The target is RuvC, a bacterial Holliday junction resolvase: MIIGIDPDLEKSGVAILGKTLELKNLNFAETVELFRTQQDLIRKVVIEAGWLNRKSNFHGYSKQSKSAGERIAKNVGENHATGKLLAEMAQSLGLAVVLVKPVRSKLNAEDFNRITGWRGRSNQEQRDAGMLIHGMK

The starting design is an 86-residue minibinder: DEEIEVKKGGRILDFDLNNEDDREFLLRWFRKVAKNMTKKQAYEFVDFLEDLLKKHAKDDEEELKNVKKLIKKFYKIVEKMEDDDQ

Structure prediction before any mutation:
């Protein structure tokens, strides 16, 4: 199976591609438990890596984080840190990790369903995670 | 082109633990993540963080000192969490 992750501090979008696609929202601990319990079945973990975008506004290192933009920068940095630490955890368990730079296009539910064949309800984080791994084998 | 395969043993974290802002950020991040953990899960996670961050700092004695201080703060947070009820 292949795991796709759209990192979020509270609950990441998580896609699981085996014979069929599954979509979930999992917090950090639940995502780690997925890695541990399915370790022998996981071929790779694909994580959206917002921190690899050169135009990212992640600036947790400077006094500029004291500005009115400080809250926004901290929230983005928290999701980036979540993604980095999920990647480190997966790698420590011997899982193959692929980092994917963010792409601009986000699919609404109708377009996502048409492309992937998904029939259930979905939220944006789930759809974004699904698109990371769609078409992989 | 947008995909990067991480080499085994490759470094993904890019925090500078000699930087007070990075240490404070990780502490705040940990507090938020730990809210969704049991106390047992949180202890296991701090054990993992200790191993990971010490590897990061292995070649920098000052950074290693800062890692040890940060890990003590993580353990203090977990000690104050509600006990797991089975």
């Amino acid at each position: 199976m292949i795991i796709g992750i759209d990192p979020d501090l509270e609950k990441s979008g998580v896609a699981i591609l085996g014979k069929t696609l599954e979509l979930k929202n999992l917090n950090f601990a639940e995502t780690v438990e997925l890695f541990r319990t399915q370790q022998d079945l996981i071929r790779k973990v694909v994580i959206e890596a917002g921190w690899l975008n050169r135009k990212s506004n992640f600036h947790g290192y400077s006094k500029q984080s004291k500005s009115a933009g400080e809250r926004i920068a901290k929230n983005v940095g928290e999701n980036h840190a979540t993604g980095k630490l999920l990647a480190e955890m997966a790698q420590s368990l011997g899982l193959a990790v692929v980092l994917v730079k963010p792409v601009r296009s986000k699919l609404n539910a109708e377009d996502f369903n048409r492309i992937t064949g998904w029939r259930g309800r979905s939220n944006q984080e789930q759809r974004d995670a699904g698109m990371l791994i769609h078409g992989m084998k | 082109d947008e995909e990067i395969e991480v080499k085994k043993g490759g470094r993904i974290l890019d925090f500078d633990l000699n930087n007070e802002d990075d240490r404070e950020f990780l502490l705040r991040w940990f507090r938020k993540v730990a809210k969704n953990m049991t106390k047992k899960q949180a202890y296991e996670f701090v054990d993992f963080l200790e191993d990971l961050l010490k590897k990061h700092a292995k070649d920098d004695e000052e950074e290693l000192k800062n890692v040890k201080k940060l890990i003590k703060k993580f353990y203090k947070i977990v000690e104050k969490m509600e006990d797991d009820d089975q």

The site spans a helical face of the target, including Glu78, Ala81, Lys84, Leu85, Glu88 and Met89, with Phe28 nearby and a strand running from Val97 to Val100. The binder's opening strand pairs with that strand, a loop crosses Lys84 and Glu88, and two helices cover the rest. All structures and binding outcomes here are predicted, and none is measured. Each step mutates the reference, the best design so far, and is compared with it.

## Step 1: positions 11 and 12

Changing arginine 11 to serine and isoleucine 12 to valine, both in the binder's loop, gives a better predicted binder. Arg11 only grazes the target's Glu88, whereas Ser11 hydrogen bonds to it. Val12 gives up contact with the target's Ala87 but stays against Lys84 and Glu88, keeping its backbone hydrogen bond to the latter. The serine's new bond may explain the gain, though neither mutation is tested alone. Both enter the reference.

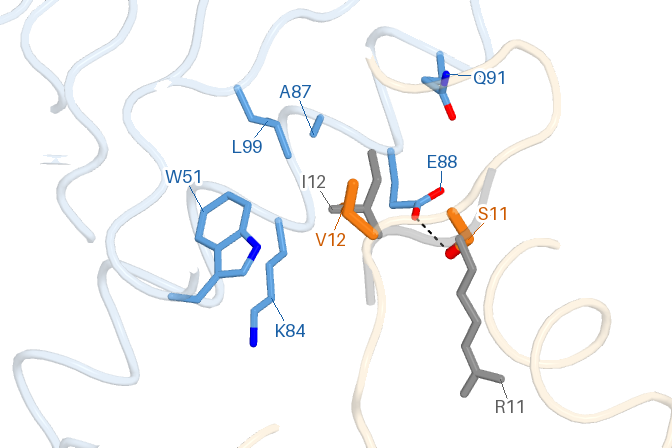
Arginine 11 to serine and isoleucine 12 to valine near the target's Lys84, Ala87 and Glu88, with old side chains gray, new ones orange and target residues blue. Throughout, dashed lines are the polar contacts of just the one model drawn; the description keeps to bonds found in a majority of the models.

## Step 2: positions 25 and 37

With phenylalanine 25 to tryptophan in the first helix and methionine 37 to phenylalanine just beyond it, the design is a poorer predicted binder. Trp25 keeps the target's Gly77, Glu78 and Ala81 and adds Tyr61; Phe37 keeps the target's Phe28 and adds Ala29. These added contacts do not explain the decline. The reference stands.

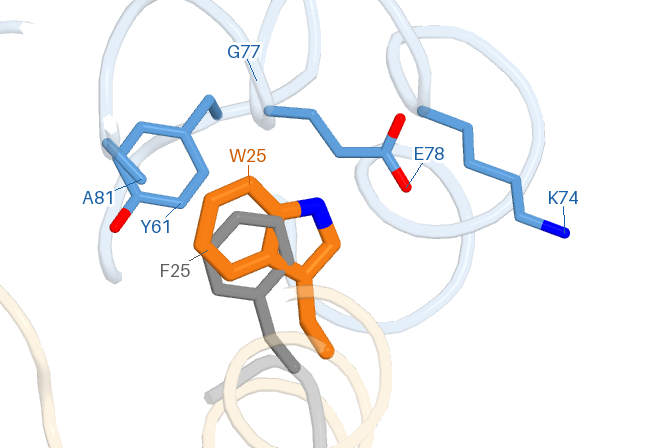
Phenylalanine 25 to tryptophan beside the target's Tyr61, Gly77, Glu78 and Ala81.

## Step 3: positions 12 and 29

Valine 12 to proline, together with tryptophan 29 to phenylalanine in the first helix, makes a far poorer predicted binder. Proline has no backbone NH to donate, and the hydrogen bond to the target's Glu88 disappears. Phe29 still lies against the target's Glu78, Ala81, Thr82 and Leu85, but trades Phe28 for Leu9 and loses tryptophan's hydrogen bond to Thr82. Either loss could matter, and both mutations are dropped.

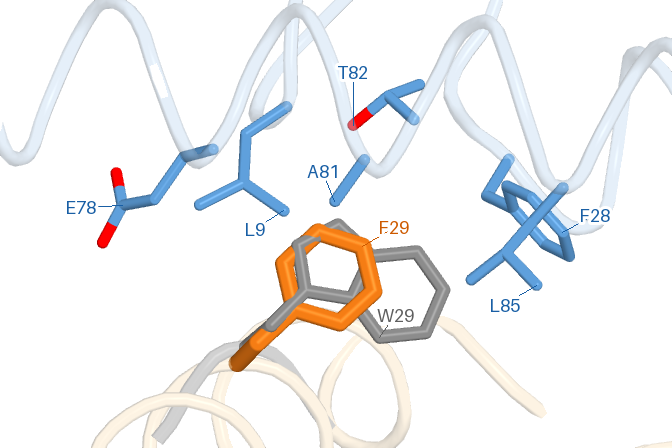
Tryptophan 29 to phenylalanine among the target's Leu9, Phe28, Thr82 and Leu85.

## Step 4: positions 3 and 29

Glutamate 3 to aspartate and tryptophan 29 to histidine yield a comparable predicted binder. In the binder's strand, the shorter Asp3 largely withdraws from the target's Val98 and Val100. His29 retains the target's Glu78, Ala81 and Thr82, without reaching Phe28 or Leu85 or hydrogen bonding to Thr82. A smaller ring seems to suffice here. The reference is unchanged.

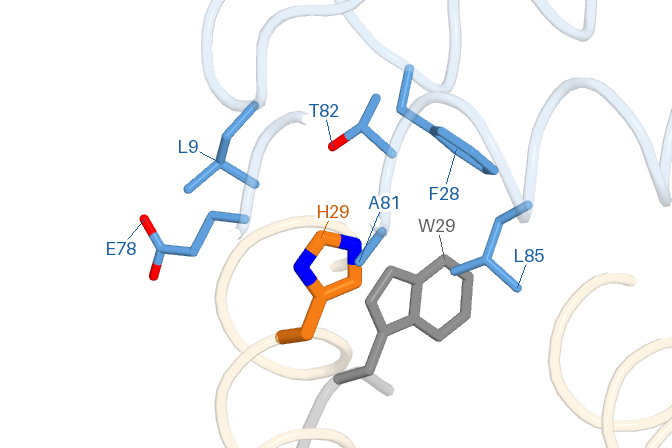
Tryptophan 29 to histidine near the target's Glu78, Ala81 and Thr82.

## Step 5: positions 29 and 45

A far poorer predicted binder results from tryptophan 29 to phenylalanine with phenylalanine 45 to leucine. Phe29 loses the target's Phe28 and Glu78 and the bond to Thr82, while gaining Leu9. In the second helix, Phe45 spans the target's Phe28 and Met89, but Leu45 reaches only Phe28. Shrinking both side chains may leave this hydrophobic patch underfilled. Neither is kept.

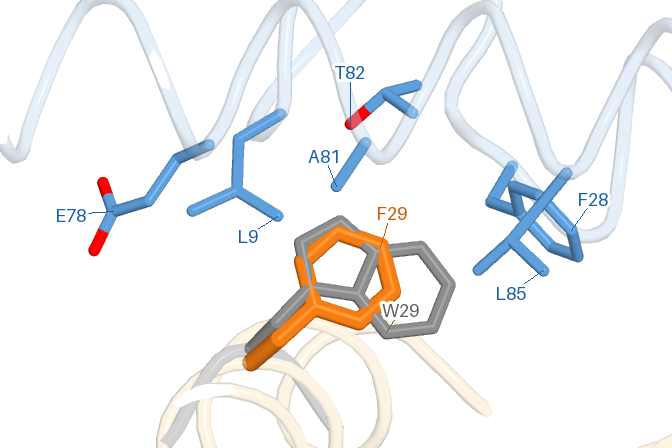
Tryptophan 29 to phenylalanine beside the target's Phe28, Ala81 and Leu85.

## Step 6: positions 2 and 12

The variant carrying glutamate 2 to leucine and valine 12 to aspartate is a much poorer predicted binder. Leu2 touches the target's Lys101 and Val103 but lacks the earlier backbone pairing with Lys101. Asp12 loses valine's close contacts and backbone bond to the target's Glu88, whose negative charge may repel it. As with proline, losing that bond accompanies a large decline, though Leu2 could share the blame. The pair is discarded.

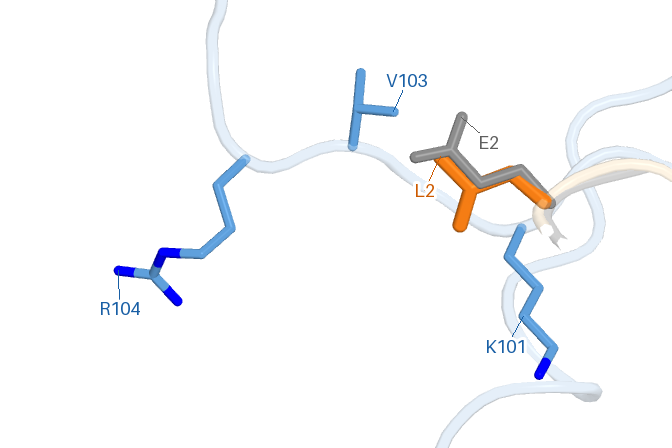
Glutamate 2 to leucine near the target's Lys101, Val103 and Arg104.

## Step 7: positions 13 and 36

Leucine 13 to lysine plus asparagine 36 to histidine produces a far poorer predicted binder. Leu13 rests against the target's Glu88; Lys13 finds no lasting contact despite its complementary charge, and the neighboring Val12 loses the target's Lys84. His36, in the first helix, meets the target's Asn27 as asparagine does. The disturbed loop is the likelier cause, and the reference stays.

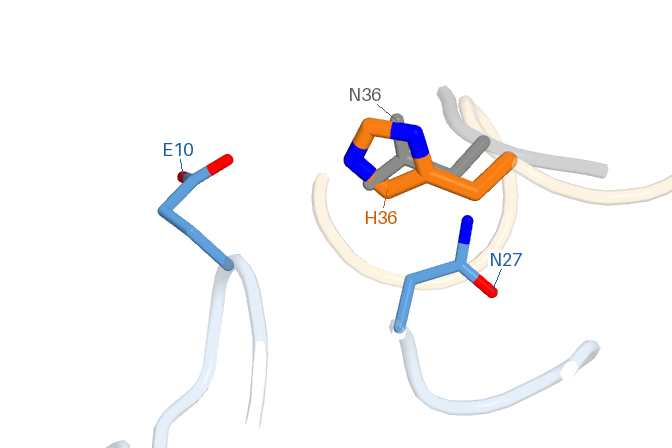
Asparagine 36 to histidine beside the target's Glu10 and Asn27.

## Step 8: positions 14 and 29

Combining aspartate 14 to glycine with tryptophan 29 to phenylalanine gives a poorer predicted binder. Glycine removes the salt bridge to the target's Lys84 and may make the loop more flexible. Phe29 shows the same contacts as in step 5, again without a bond to the target's Thr82. The two effects cannot be separated here, and neither mutation is retained.

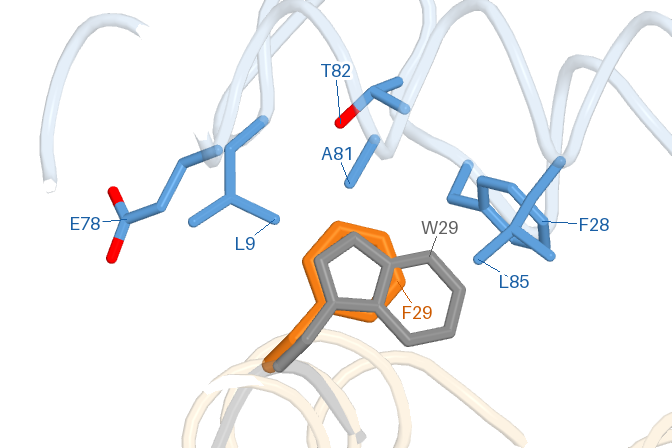
Tryptophan 29 to phenylalanine near the target's Leu9, Ala81, Thr82 and Leu85.

## Step 9: positions 13 and 49

After leucine 13 to glutamate and leucine 49 to methionine, the design is a much poorer predicted binder. Met49, in the second helix, makes fuller contact with the target's Leu85, but Glu13 has no stable partner. Val12 loses the target's Lys84 and its backbone bond to Glu88, while Ser11 picks up such contacts. Both charges at position 13 now accompany large losses, suggesting that a hydrophobic side chain seats the loop. The reference holds.

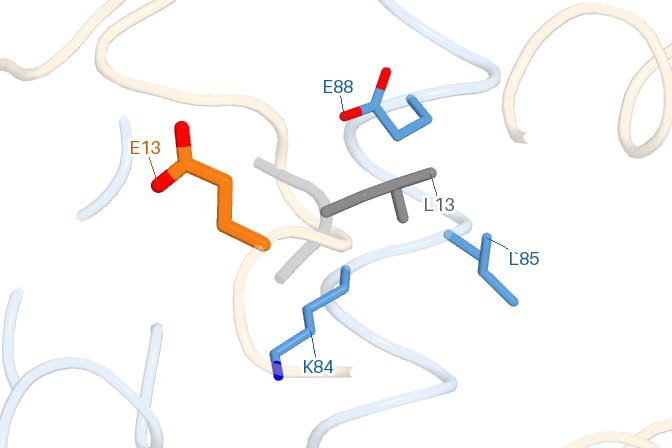
Leucine 13 to glutamate near the target's Lys84, Leu85 and Glu88.

## Step 10: positions 4 and 29

Isoleucine 4 to tryptophan and tryptophan 29 to threonine make a far poorer predicted binder. Trp4 preserves the strand's backbone bond to the target's Leu99 and adds contact with Leu52 and Lys101. Thr29 only brushes the target's Leu9 and Ala81, vacating the surface that tryptophan covers. The missing ring is a plausible cause, although the bulk of Trp4 may also count. Both are left behind.

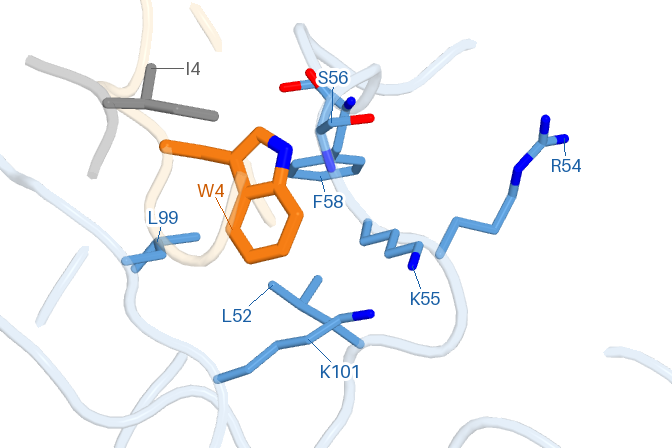
Isoleucine 4 to tryptophan among the target's Leu52, Leu99 and Lys101.

## Step 11: positions 2 and 28

Changing glutamate 2 to asparagine and arginine 28 to serine yields a better predicted binder. Asn2 keeps the backbone bond to the target's Lys101 and also nestles against that residue. In the first helix, Arg28 places a positive charge near the target's Lys74, whereas Ser28 makes no consistent contact. Relief of that repulsion may help, but the credit belongs to the pair, which is carried forward.

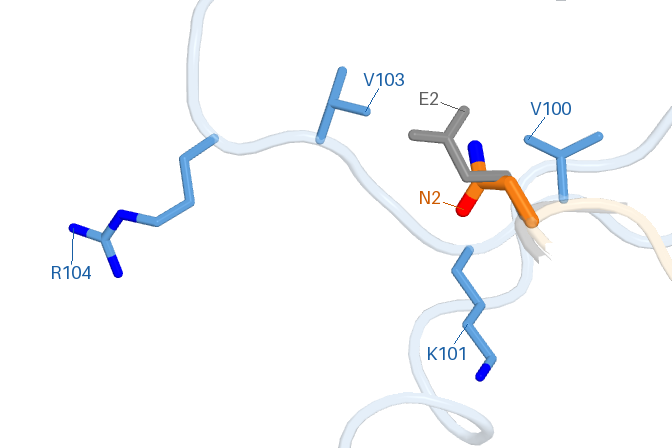
Glutamate 2 to asparagine near the target's Val100, Lys101 and Val103.

## Step 12: positions 11 and 45

Serine 11 to alanine with phenylalanine 45 to tyrosine is a poorer predicted binder. Alanine lacks the hydroxyl that bonds to the target's Glu88. Tyr45 keeps the target's Phe28 and Met89 but brings a polar group to a hydrophobic patch. Either could cost something, even though the binder's residues 12 to 14 gain contacts. The reference is retained.

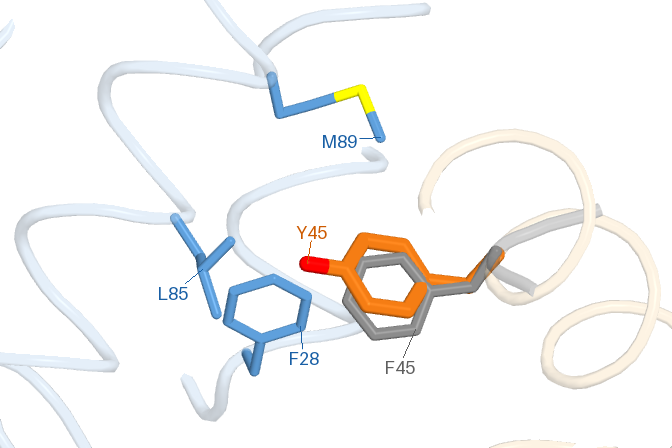
Phenylalanine 45 to tyrosine beside the target's Phe28, Leu85 and Met89.

## Step 13: positions 6 and 29

With valine 6 to leucine and tryptophan 29 to phenylalanine, the design is about as good a predicted binder as the reference. Leu6, just past the strand, loses the target's Leu99 but keeps Gln91 and the backbone bond to Val97. Phe29 repeats its contacts from steps 5 and 8. Unless Leu6 or the updated reference compensates, this suggests that the earlier losses with Phe29 owe more to Pro12, Leu45 and Gly14. Neither mutation is adopted.

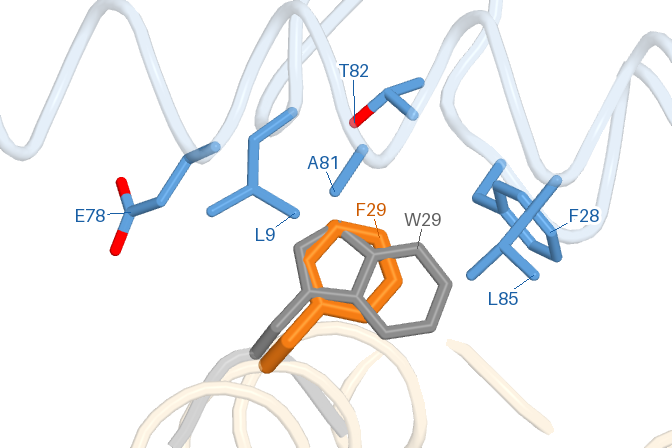
Tryptophan 29 to phenylalanine facing the target's Leu9, Thr82 and Leu85.

## Step 14: positions 10 and 15

A better predicted binder comes from glycine 10 to glutamate and phenylalanine 15 to tyrosine, both in the loop. Glu10 retains the backbone bond to the target's Gln91 and may limit the loop's flexibility. Phe15 scarcely reaches the target's Ala81, whereas Tyr15 lies against Lys84, whose long side chain suits an aromatic neighbor. Either could contribute, and both join the reference.

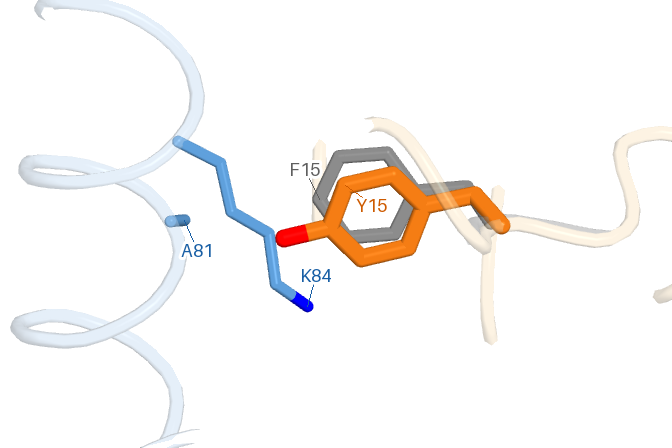
Phenylalanine 15 to tyrosine near the target's Ala81 and Lys84.

## Step 15: positions 4 and 32

Isoleucine 4 to leucine and lysine 32 to serine leave an equivalent predicted binder. Leu4 maintains backbone pairing with the target's Leu99. In the first helix, Ser32 still touches the target's Leu9 but loses both the salt bridge to Glu78 and the repulsion from Lys74, changes that may offset each other. The reference does not change.

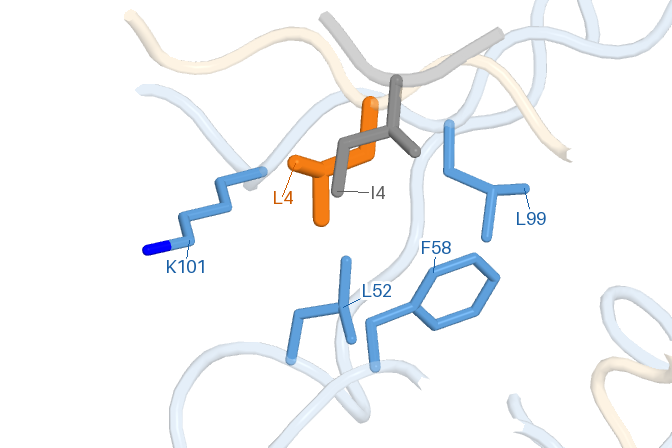
Isoleucine 4 to leucine near the target's Leu52, Leu99 and Lys101.

## Step 16: positions 15 and 25

Tyrosine 15 to phenylalanine, paired with phenylalanine 25 to isoleucine, gives a similar predicted binder. Phe15 now contacts the target's Ala81 and Lys84, so tyrosine's hydroxyl seems unnecessary for reaching the lysine. Ile25 keeps the target's Gly77 and Glu78 and exchanges Ala81 for Lys74, while the binder's Ser28 gains a hydrogen bond to Glu78. The reference remains.

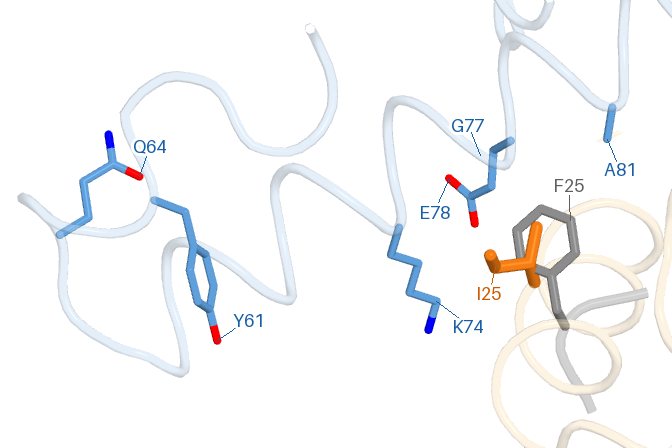
Phenylalanine 25 to isoleucine beside the target's Lys74, Gly77, Glu78 and Ala81.

## Step 17: positions 3 and 48

The design with glutamate 3 to tyrosine and phenylalanine 48 to threonine is neither a better nor a poorer predicted binder. Tyr3 extends beyond the target's Val98 to Val46, Val100 and Met136 and hydrogen bonds to the backbone of Leu132. Thr48, in the second helix, keeps the target's Met89 but loses Glu88 and Ser92. Gain and loss may cancel, or both may matter little. Neither mutation is kept.

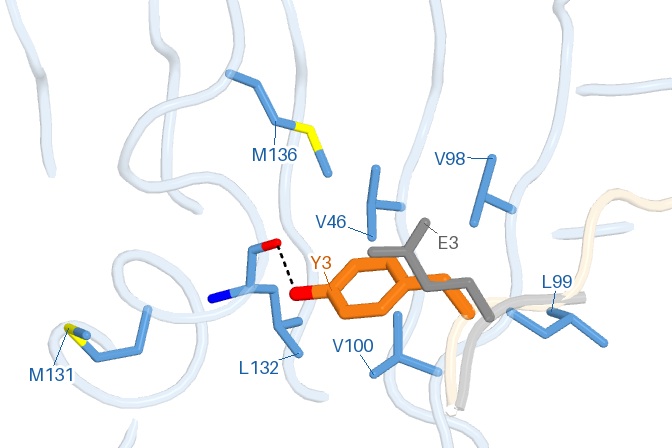
Glutamate 3 to tyrosine among the target's Val46, Val98, Leu132 and Met136.

## Step 18: positions 25 and 48

Phenylalanine 25 to leucine and phenylalanine 48 to glutamate give a comparable predicted binder. Leu25 holds the target's Gly77 and Glu78 but not Ala81. Glu48 exchanges contact with the target's Glu88, Met89 and Ser92 for a salt bridge to the target's Arg36. Neither position appears to require a ring, and the reference stands.

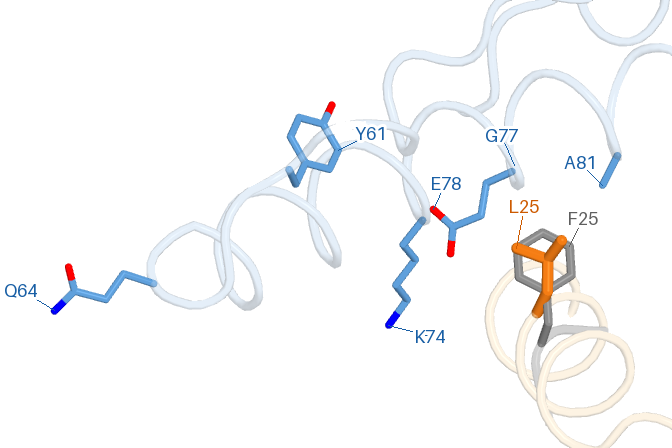
Phenylalanine 25 to leucine near the target's Gly77, Glu78 and Ala81.

## Step 19: positions 2 and 32

Asparagine 2 to aspartate with lysine 32 to isoleucine makes an essentially unchanged predicted binder. Asp2 preserves the backbone bond to the target's Lys101. Like serine before it, Ile32 keeps the target's Leu9 while shedding the attraction to Glu78 and the repulsion from Lys74. The pair is not carried forward.

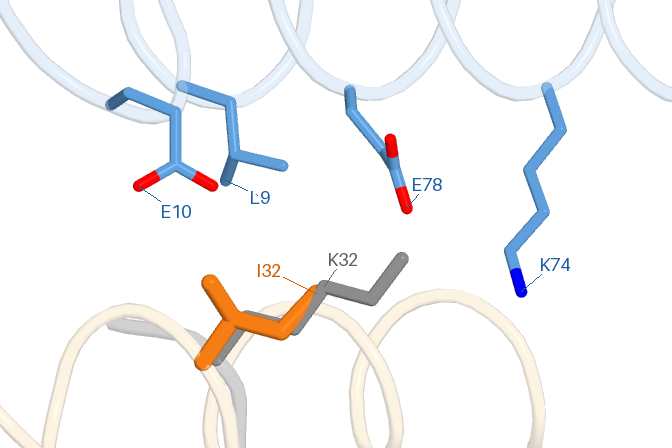
Lysine 32 to isoleucine near the target's Leu9, Lys74 and Glu78.

## The resulting design

The best design is the reference from step 14, a far better predicted binder than the start, with a confidently modelled interface. It carries Asn2, Glu10, Ser11, Val12, Tyr15 and Ser28.

Its sequence is: DNEIEVKKGESVLDYDLNNEDDREFLLSWFRKVAKNMTKKQAYEFVDFLEDLLKKHAKDDEEELKNVKKLIKKFYKIVEKMEDDDQ

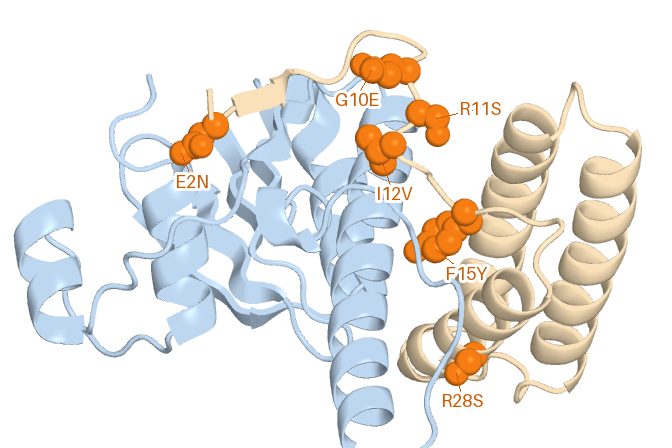
The final complex, with the target pale blue, the binder pale orange and side chains that differ from the start as orange spheres.

## What the predictions favor

Because the mutations come in pairs, each preference is an inference. The predictions favor backbone pairing from binder positions 2, 4 and 6 to the target's Lys101, Leu99 and Val97, and a loop seated across its Lys84, Glu88 and Gln91. In that loop, they favor glutamate at 10, a hydrogen-bonding serine at 11, valine at 12, hydrophobic leucine at 13, aspartate at 14 to pair with Lys84, and an aromatic ring at 15.

On the binder's helices, they favor a ring at 29 over the target's Ala81 and Thr82, with tryptophan, phenylalanine and histidine each tolerated in at least one pairing, and phenylalanine at 45 across the target's Phe28 and Met89. A medium-sized hydrophobic residue suffices at 25, and a small neutral one appears to suit 28, near the target's Lys74. Positions 3, 32 and 48 accept varied chemistry.

The changes to avoid, on this evidence, are proline or aspartate at 12, either charge at 13, glycine at 14, threonine at 29, and leucine or possibly tyrosine at 45. Extra bulk at 4, 25 and 37 adds contacts, but appears only in poorer predicted binders.